# A minibinder on the strands and helix of a DUF4279 protein

The surface covered by this binder lies near the carboxyl end of a DUF4279 domain-containing protein from Streptomyces sioyaensis. It consists of two strands, a short helix and their adjoining loops. All structures and binding effects described here were computed, and only experiments could confirm them.

Target sequence: MCERFKPSKESGVVMSAEPNTSHPWVLTDVSLIIKKVDLDPEAVSQRLGITATGVYRPEQGPQGRNRGREGIWRLQCDERTTRDFSEQLNTVLSATEEKQVEIRELIMEGHEIHLSVYGFAGTGSVLPFSARDLDRISRLNLPLELSPNTNAR

Starting binder, 81 residues: MPRWRLTISRDEKDGSVHVTFESDGKTYEFEIPSVADDEADAYPSSLKKHIEKSPLRKHLDVKEEGGILSLKEVKKDDDRR

Here is the predicted structure of the unmutated complex.
Amino acid sequence: MCERFKPSKESGVVMSAEPNTSHPWVLTDVSLIIKKVDLDPEAVSQRLGITATGVYRPEQGPQGRNRGREGIWRLQCDERTTRDFSEQLNTVLSATEEKQVEIRELIMEGHEIHLSVYGFAGTGSVLPFSARDLDRISRLNLPLELSPNTNAR
Amino acid sequence: MPRWRLTISRDEKDGSVHVTFESDGKTYEFEIPSVADDEADAYPSSLKKHIEKSPLRKHLDVKEEGGILSLKEVKKDDDRR
């Protein structure tokens, strides 16, 4: 839908000088996460009309049994689509907003559903949210997990 | 492995916003009385004000500039970047 290119080649703004400026988290991704014991990922995709970008199936190992283990369905937007956190968030929020009824149905069926932001949060880095995006998140009434990776990796 | 989780949800009946922050097994909660707020632009100011008055201020530094709310983890009580 939105293809985004940022003319971030202007050297005056692209570098976070060390401690004199705030800079955003880097290599971010935003996801809609749906989890449940014995999750059926095809059923989730069908209910939402959305193809998962990632799936973890409880019975994928050589054990052959999958009892008591959570499956995960994920719709992720990361740097392969855009490096811009705001665009990543908008992409996932837009898809999620279109399916609010179905999401509530999945929650009532026992799914745990949340939004997730992951990224590398170096010293002094920030994660910016516009007022509009905060309003959108709050209206979805889904938890927002923020997972800053502050390690060297 | 997330080290903290921030939940923000809006009550559609009165417009209040419930905020939950979880870190290291502890949970902090507060509510913002944002009833009848028709503009999203009030969210950054309201959230910032309430975080600054809550125990969360020891864990989150919040700035609002130009309608953008910027969240930054505060280092352990004494680092006031």

The binder's strand 1 ran beside target P143 to S147, its strand 5 paired with target L127 and F129, and its first helix rested on target A131, L134, D135 and S138. Each candidate was made from the baseline, the best design so far, and compared with it. All changes were in the binder.

## Along the target's strands

The first candidate was R5K+L69F. R5 had formed a salt bridge with target E145, while L69 shared a backbone hydrogen bond with target F129 and packed against L134. It scored above the starting design and became the baseline. K5 kept the salt bridge, and F69 kept its contacts while reaching target A131. Binder R3 also gained hydrogen bonds to the backbone of target A121 and P148. The larger ring may have covered the hydrophobic patch more fully, although neither change was tested alone.

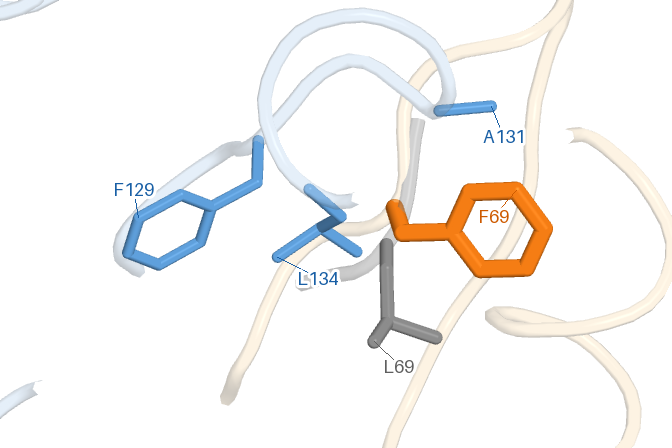
L69F beside target F129, A131 and L134, with the old side chain gray, the new one orange and target residues blue. Each close-up shows one of several predicted models, with close polar atoms joined by dashes; the text goes by what most predictions agree on, which may be fewer bonds.

L6T+T7Y altered strand 1, where L6 packed against target L146 and bonded to its backbone, and T7 grazed target P143, L144 and E145. Predicted binding was greatly reduced. No reliable pose emerged, perhaps partly because threonine offers less hydrophobic surface than leucine.

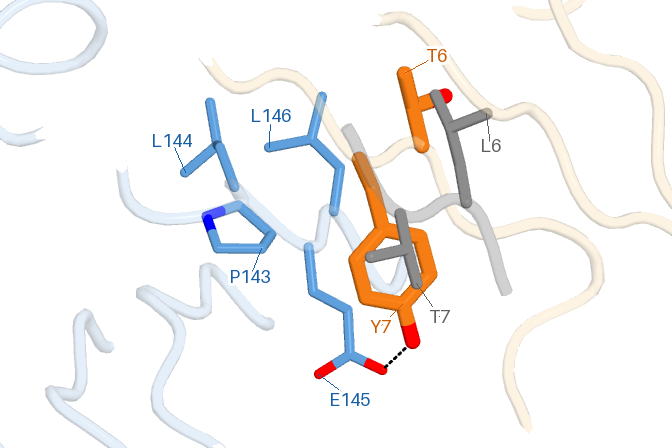
L6T and T7Y with target P143, L144, E145 and L146.

In K5N+R10H, the residues replaced were the partner of target E145 and an arginine that lay against target S138 and hydrogen-bonded to it. This candidate scored far below the baseline and could not be placed with confidence. Both replacements are shorter and largely uncharged, so either could have cost a polar contact.

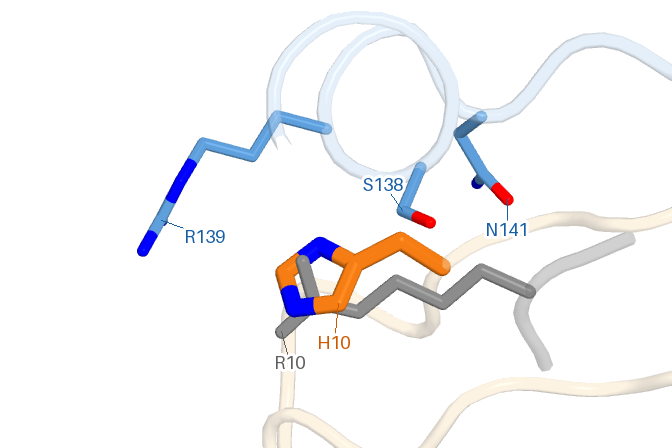
R10H with target S138, R139 and N141.

T7Y was then tried alone, replacing the threonine that skimmed target P143 to E145. It underperformed in silico. Y7 hydrogen-bonded to target E112 and packed against P143 and E145, but binder R3 and A40 lost packing contacts. The ring may have fitted only at the expense of other parts of the interface. Because a pose survived here, L6T probably contributed to the earlier pair's larger loss.

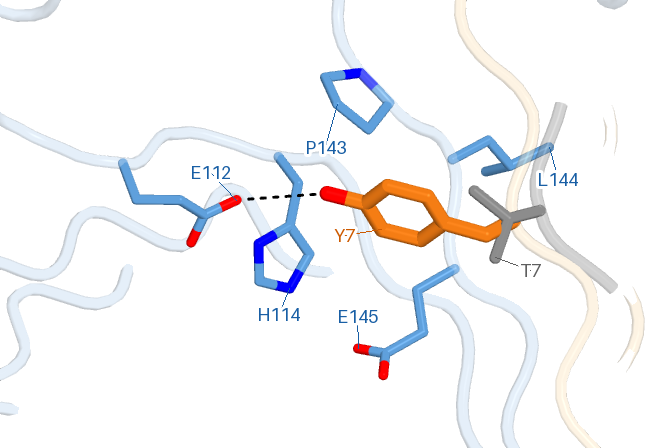
T7Y with target E112, H114, P143, L144 and E145.

D11E+L71R changed an aspartate that brushed target N141 and a leucine whose backbone paired with target L127. The candidate was predicted to bind worse. The binder adopted a different pose, in which neither new residue held a steady contact. A charge near the target's hydrophobic strand may have disturbed the pairing, but D11E could also have contributed.

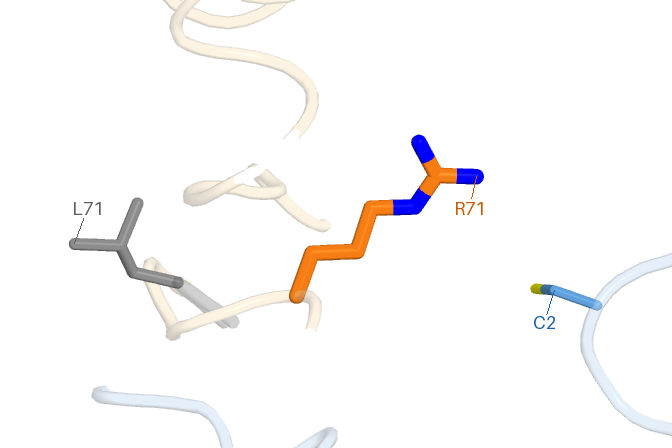
L71R near target C2, with the old binder laid onto the new pose.

Next came S9V+S70T. S9 had rested on target P143, and S70 had only slight contact with target V126, L127 and P128. Predicted binding was greatly improved, and both changes were carried forward. V9 packed against target L142 and P143, T70 against V126 and P128. Binder R10 traded its hydrogen bond to target S138 for a backbone one to N141, and binder D41 came near the like-charged target D135. Valine and threonine favor strands and add nonpolar surface, a plausible explanation that leaves their separate shares unknown.

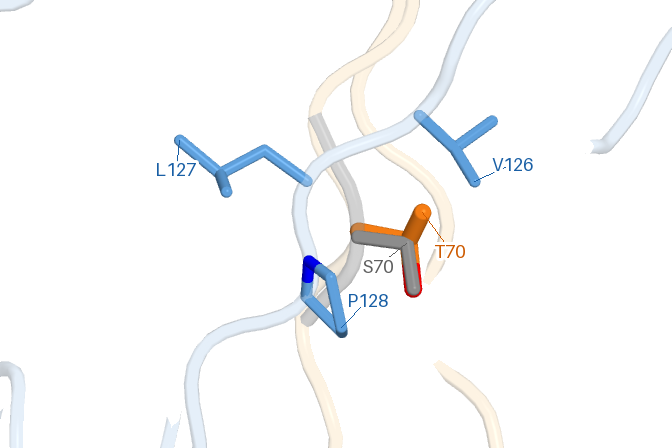
S70T with target V126, L127 and P128.

On this baseline T7 still only grazed target P143 to E145, and T7Y was repeated. It scored far below the baseline. This time no dependable pose was found, again suggesting that the ring was hard to accommodate.

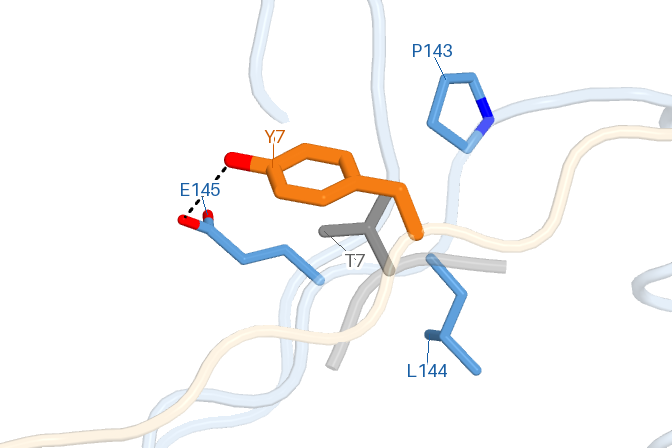
T7Y with target P143, L144 and E145.

## The binder's amino terminus, position 11 and helix

M1G+P2N replaced a methionine that brushed target N149 and a proline that packed against target S147. The pair underperformed heavily in silico. G1 grazed target N149 and N151, and N2 made a backbone hydrogen bond to T150, but binder R3 lost its bonds to target A121 and P148 and its packing on T150. A more flexible terminus may have held R3 less firmly in place.

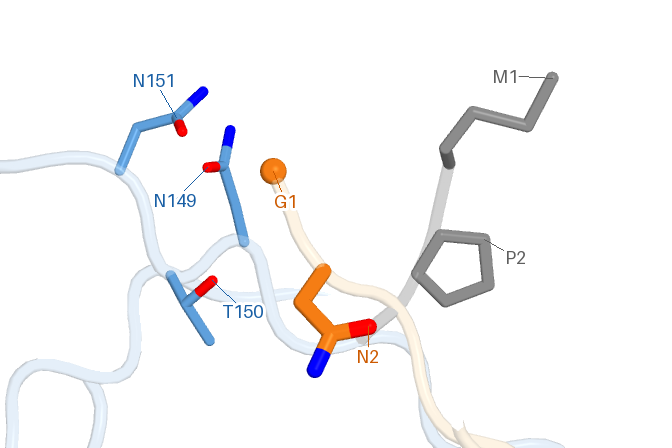
M1G and P2N with target N149, T150 and N151, the old binder laid onto the new pose.

D11N removed the charge from a residue in marginal contact with target N141. Predicted binding was reduced. N11 made the same faint contact, while binder T70 left target P128 and binder D41 moved away from target D135. These shifts do not readily explain the outcome.

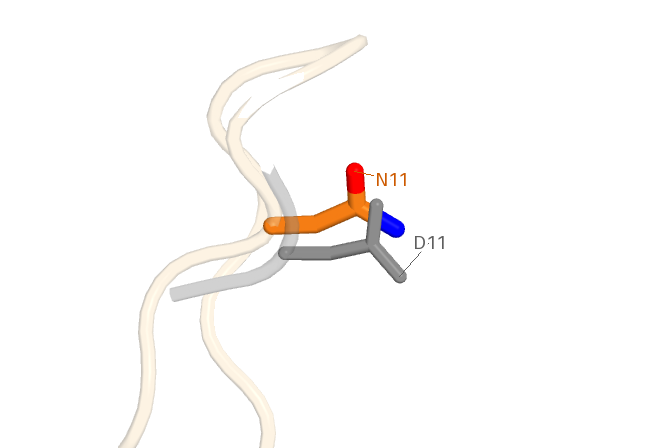
D11N, with no target residue close enough to be drawn.

P44A changed a proline in the binder's helix that touched target A131, L134 and D135. It outperformed the baseline in silico and replaced it. A44 retained only A131, and binder I68 and F69 lost contact with target P128 and A131, respectively. Alanine suits a helix better than proline, which may have outweighed the lost packing. Binder D41 also withdrew from target D135, although that had happened with D11N without a net benefit.

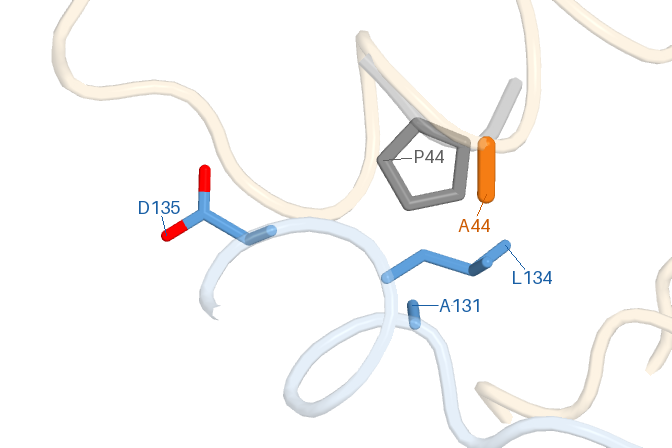
P44A with target A131, L134 and D135.

## Strand 5 and the helix

H50Y+L71I combined a helix position that had no steady target contact with the leucine paired to target L127. Predicted binding was essentially unchanged, so the baseline stayed. Y50 also made no lasting contact, I71 preserved the backbone bond, and binder E73 picked up contact with target G122.

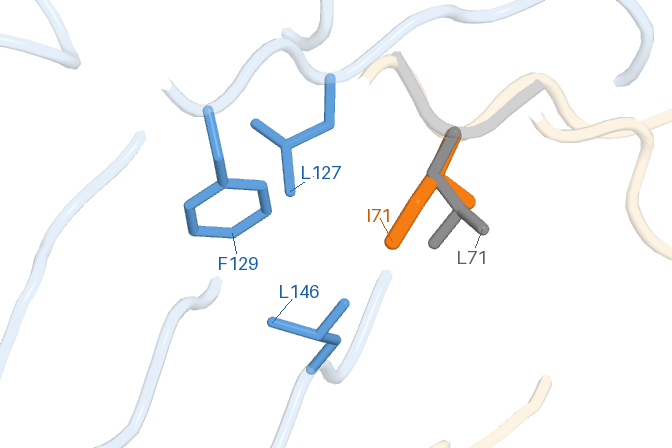
L71I with target L127, F129 and L146.

L71I alone tested the same pairing with target L127. It scored about level with the baseline and was not kept. The bond persisted, suggesting that either hydrophobic side chain served here and that H50Y had mattered little.

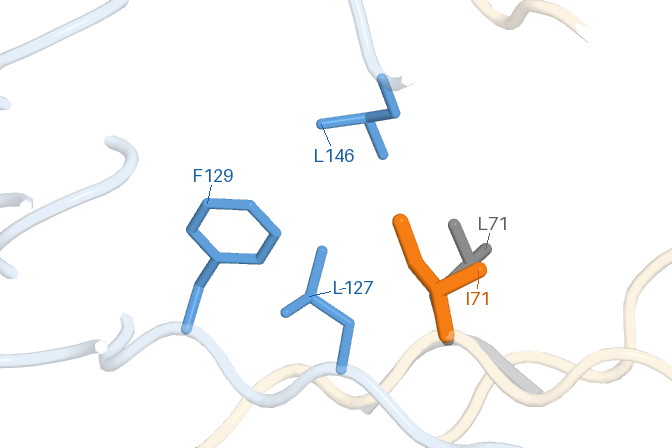
L71I alone, with target L127, F129 and L146.

In Y43Q+K72G, the original tyrosine lay against target L134 and S138, and the lysine against target G124 and V126. This candidate was predicted to bind much worse. Q43 hydrogen-bonded to S138 but no longer covered L134, and G72 merely brushed target S125 and V126. Binder R3 and A44 lost packing too. Both changes removed nonpolar surface, and glycine tends to weaken strands, so either could have been responsible.

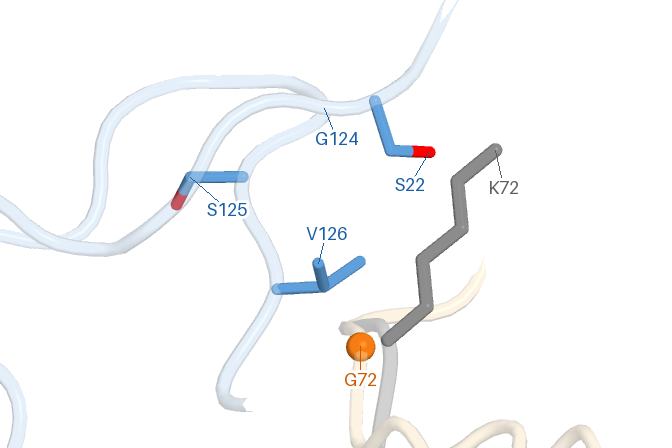
K72G with target S22, G124, S125 and V126.

## The binder's loops and adjoining strands

R3W+Y43H again replaced the tyrosine on target L134 and S138. It also replaced R3, which hydrogen-bonded to target A121, T123 and P148 and packed against G122, N149 and T150. The candidate scored far below the baseline, with no trustworthy pose. Tryptophan probably could not reproduce arginine's side-chain bonds, and histidine is smaller and more polar than tyrosine, but the two effects were not separated.

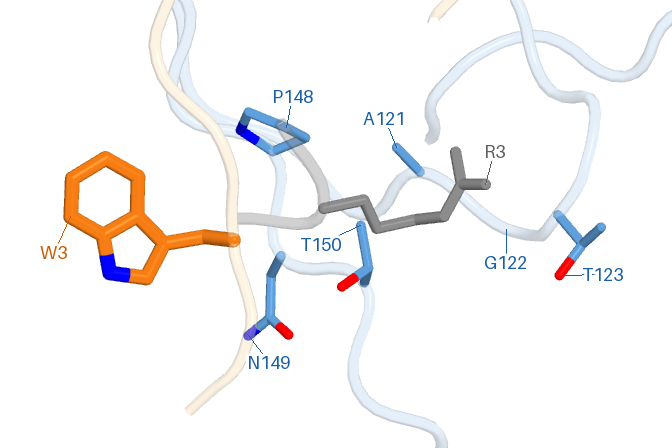
R3W with target A121, G122, T123, P148, N149 and T150.

T7Y returned on the baseline containing A44, with T7 still lightly touching target P143 to E145. Predicted binding was sharply reduced. The pose was again uncertain, consistent with a poor fit for tyrosine.

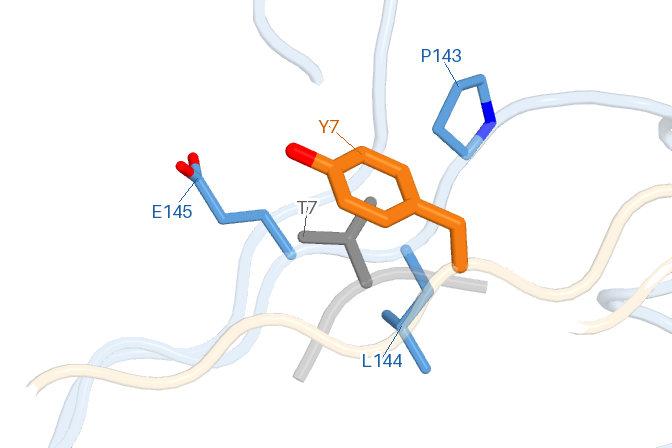
T7Y beside target P143, L144 and E145.

P2N+G67A replaced the proline on target S147 and a loop glycine whose backbone bonded to target A131. It underperformed by a wide margin in silico, and no convincing placement was found. P2N had now appeared in two large losses, though alanine might also have hindered a backbone shape that glycine permits.

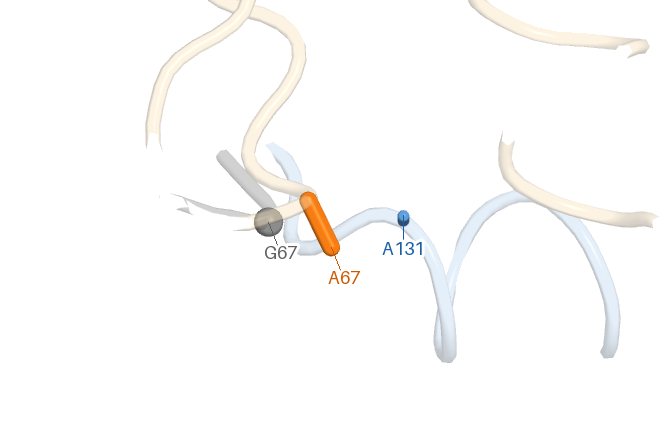
G67A with target A131, the variant laid onto the earlier design's pose.

M1G+K72R changed the methionine grazing target N149 and the lysine on target G124 and V126. Predicted binding was about the same, and the baseline was retained. G1 and R72 kept those contacts, and binder K75 gained one with target G124. Arginine probably supplied the same long stem as lysine. The tolerance of M1G here pointed to P2N as the likelier cause of the M1G+P2N loss.

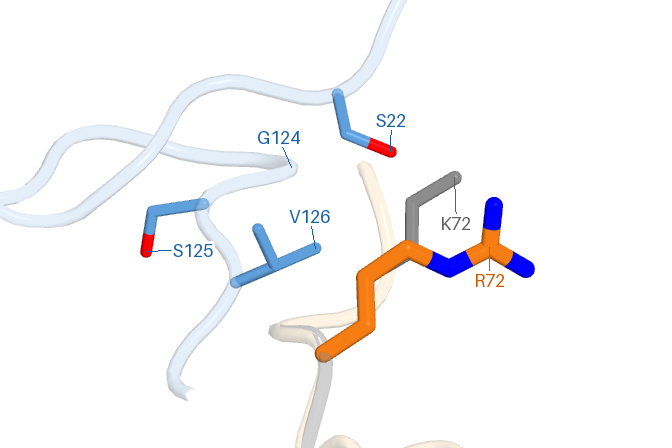
K72R with target S22, G124, S125 and V126.

K5N+L6K replaced the salt-bridge partner of target E145 and the leucine paired with and packed against target L146. The candidate was predicted to bind far worse and had no reliable pose. Removing the charge beside E145 and placing one against hydrophobic L146 could each have been costly.

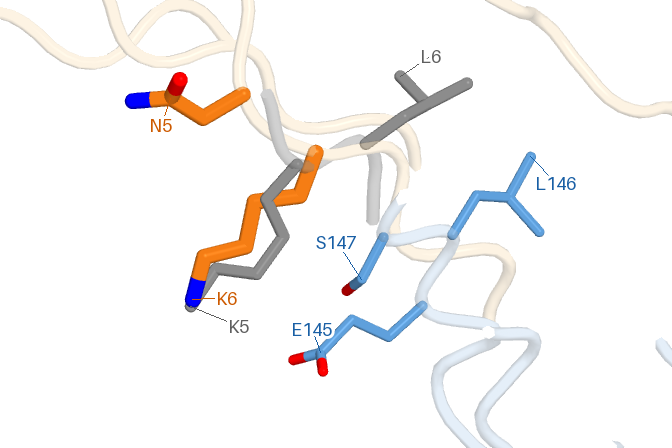
K5N and L6K with target E145, L146 and S147, the variant laid onto the earlier design's pose.

## The whole interface

The best design carried R5K+S9V+P44A+L69F+S70T. It scored far above the starting design, and its interface was predicted with confidence.

Final binder: MPRWKLTIVRDEKDGSVHVTFESDGKTYEFEIPSVADDEADAYASSLKKHIEKSPLRKHLDVKEEGGIFTLKEVKKDDDRR

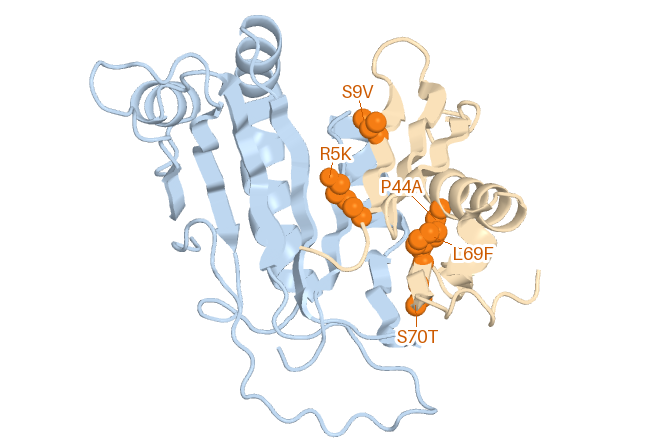
The final complex, with the target pale blue, the binder pale orange and side chains that differ from the start as orange spheres.

The predictions favor a binder that pairs with both target strands: binder L6 and I8 with target L146 and L144, and binder F69, L71 and E73 with target F129, L127 and G124/S125. Along strand 1, they favor a positive charge at position 5 for target E145, leucine at 6, a small residue such as threonine at 7 and valine at 9. Along strand 5, they favor phenylalanine at 69, threonine at 70, leucine or isoleucine at 71, and lysine or arginine at 72. Against the target's helix, the preferred binder residues were Y43 and A44, with R10 reaching target S138. Binder P2, R3, D11 and G67 appear worth keeping. Many of these preferences rest on paired changes and remain tentative.

The clearest predicted liability was tyrosine at position 7, followed by asparagine at 11. The predictions also caution against polar or charged residues at 6 and 71, and against giving up existing packing for one new hydrogen bond.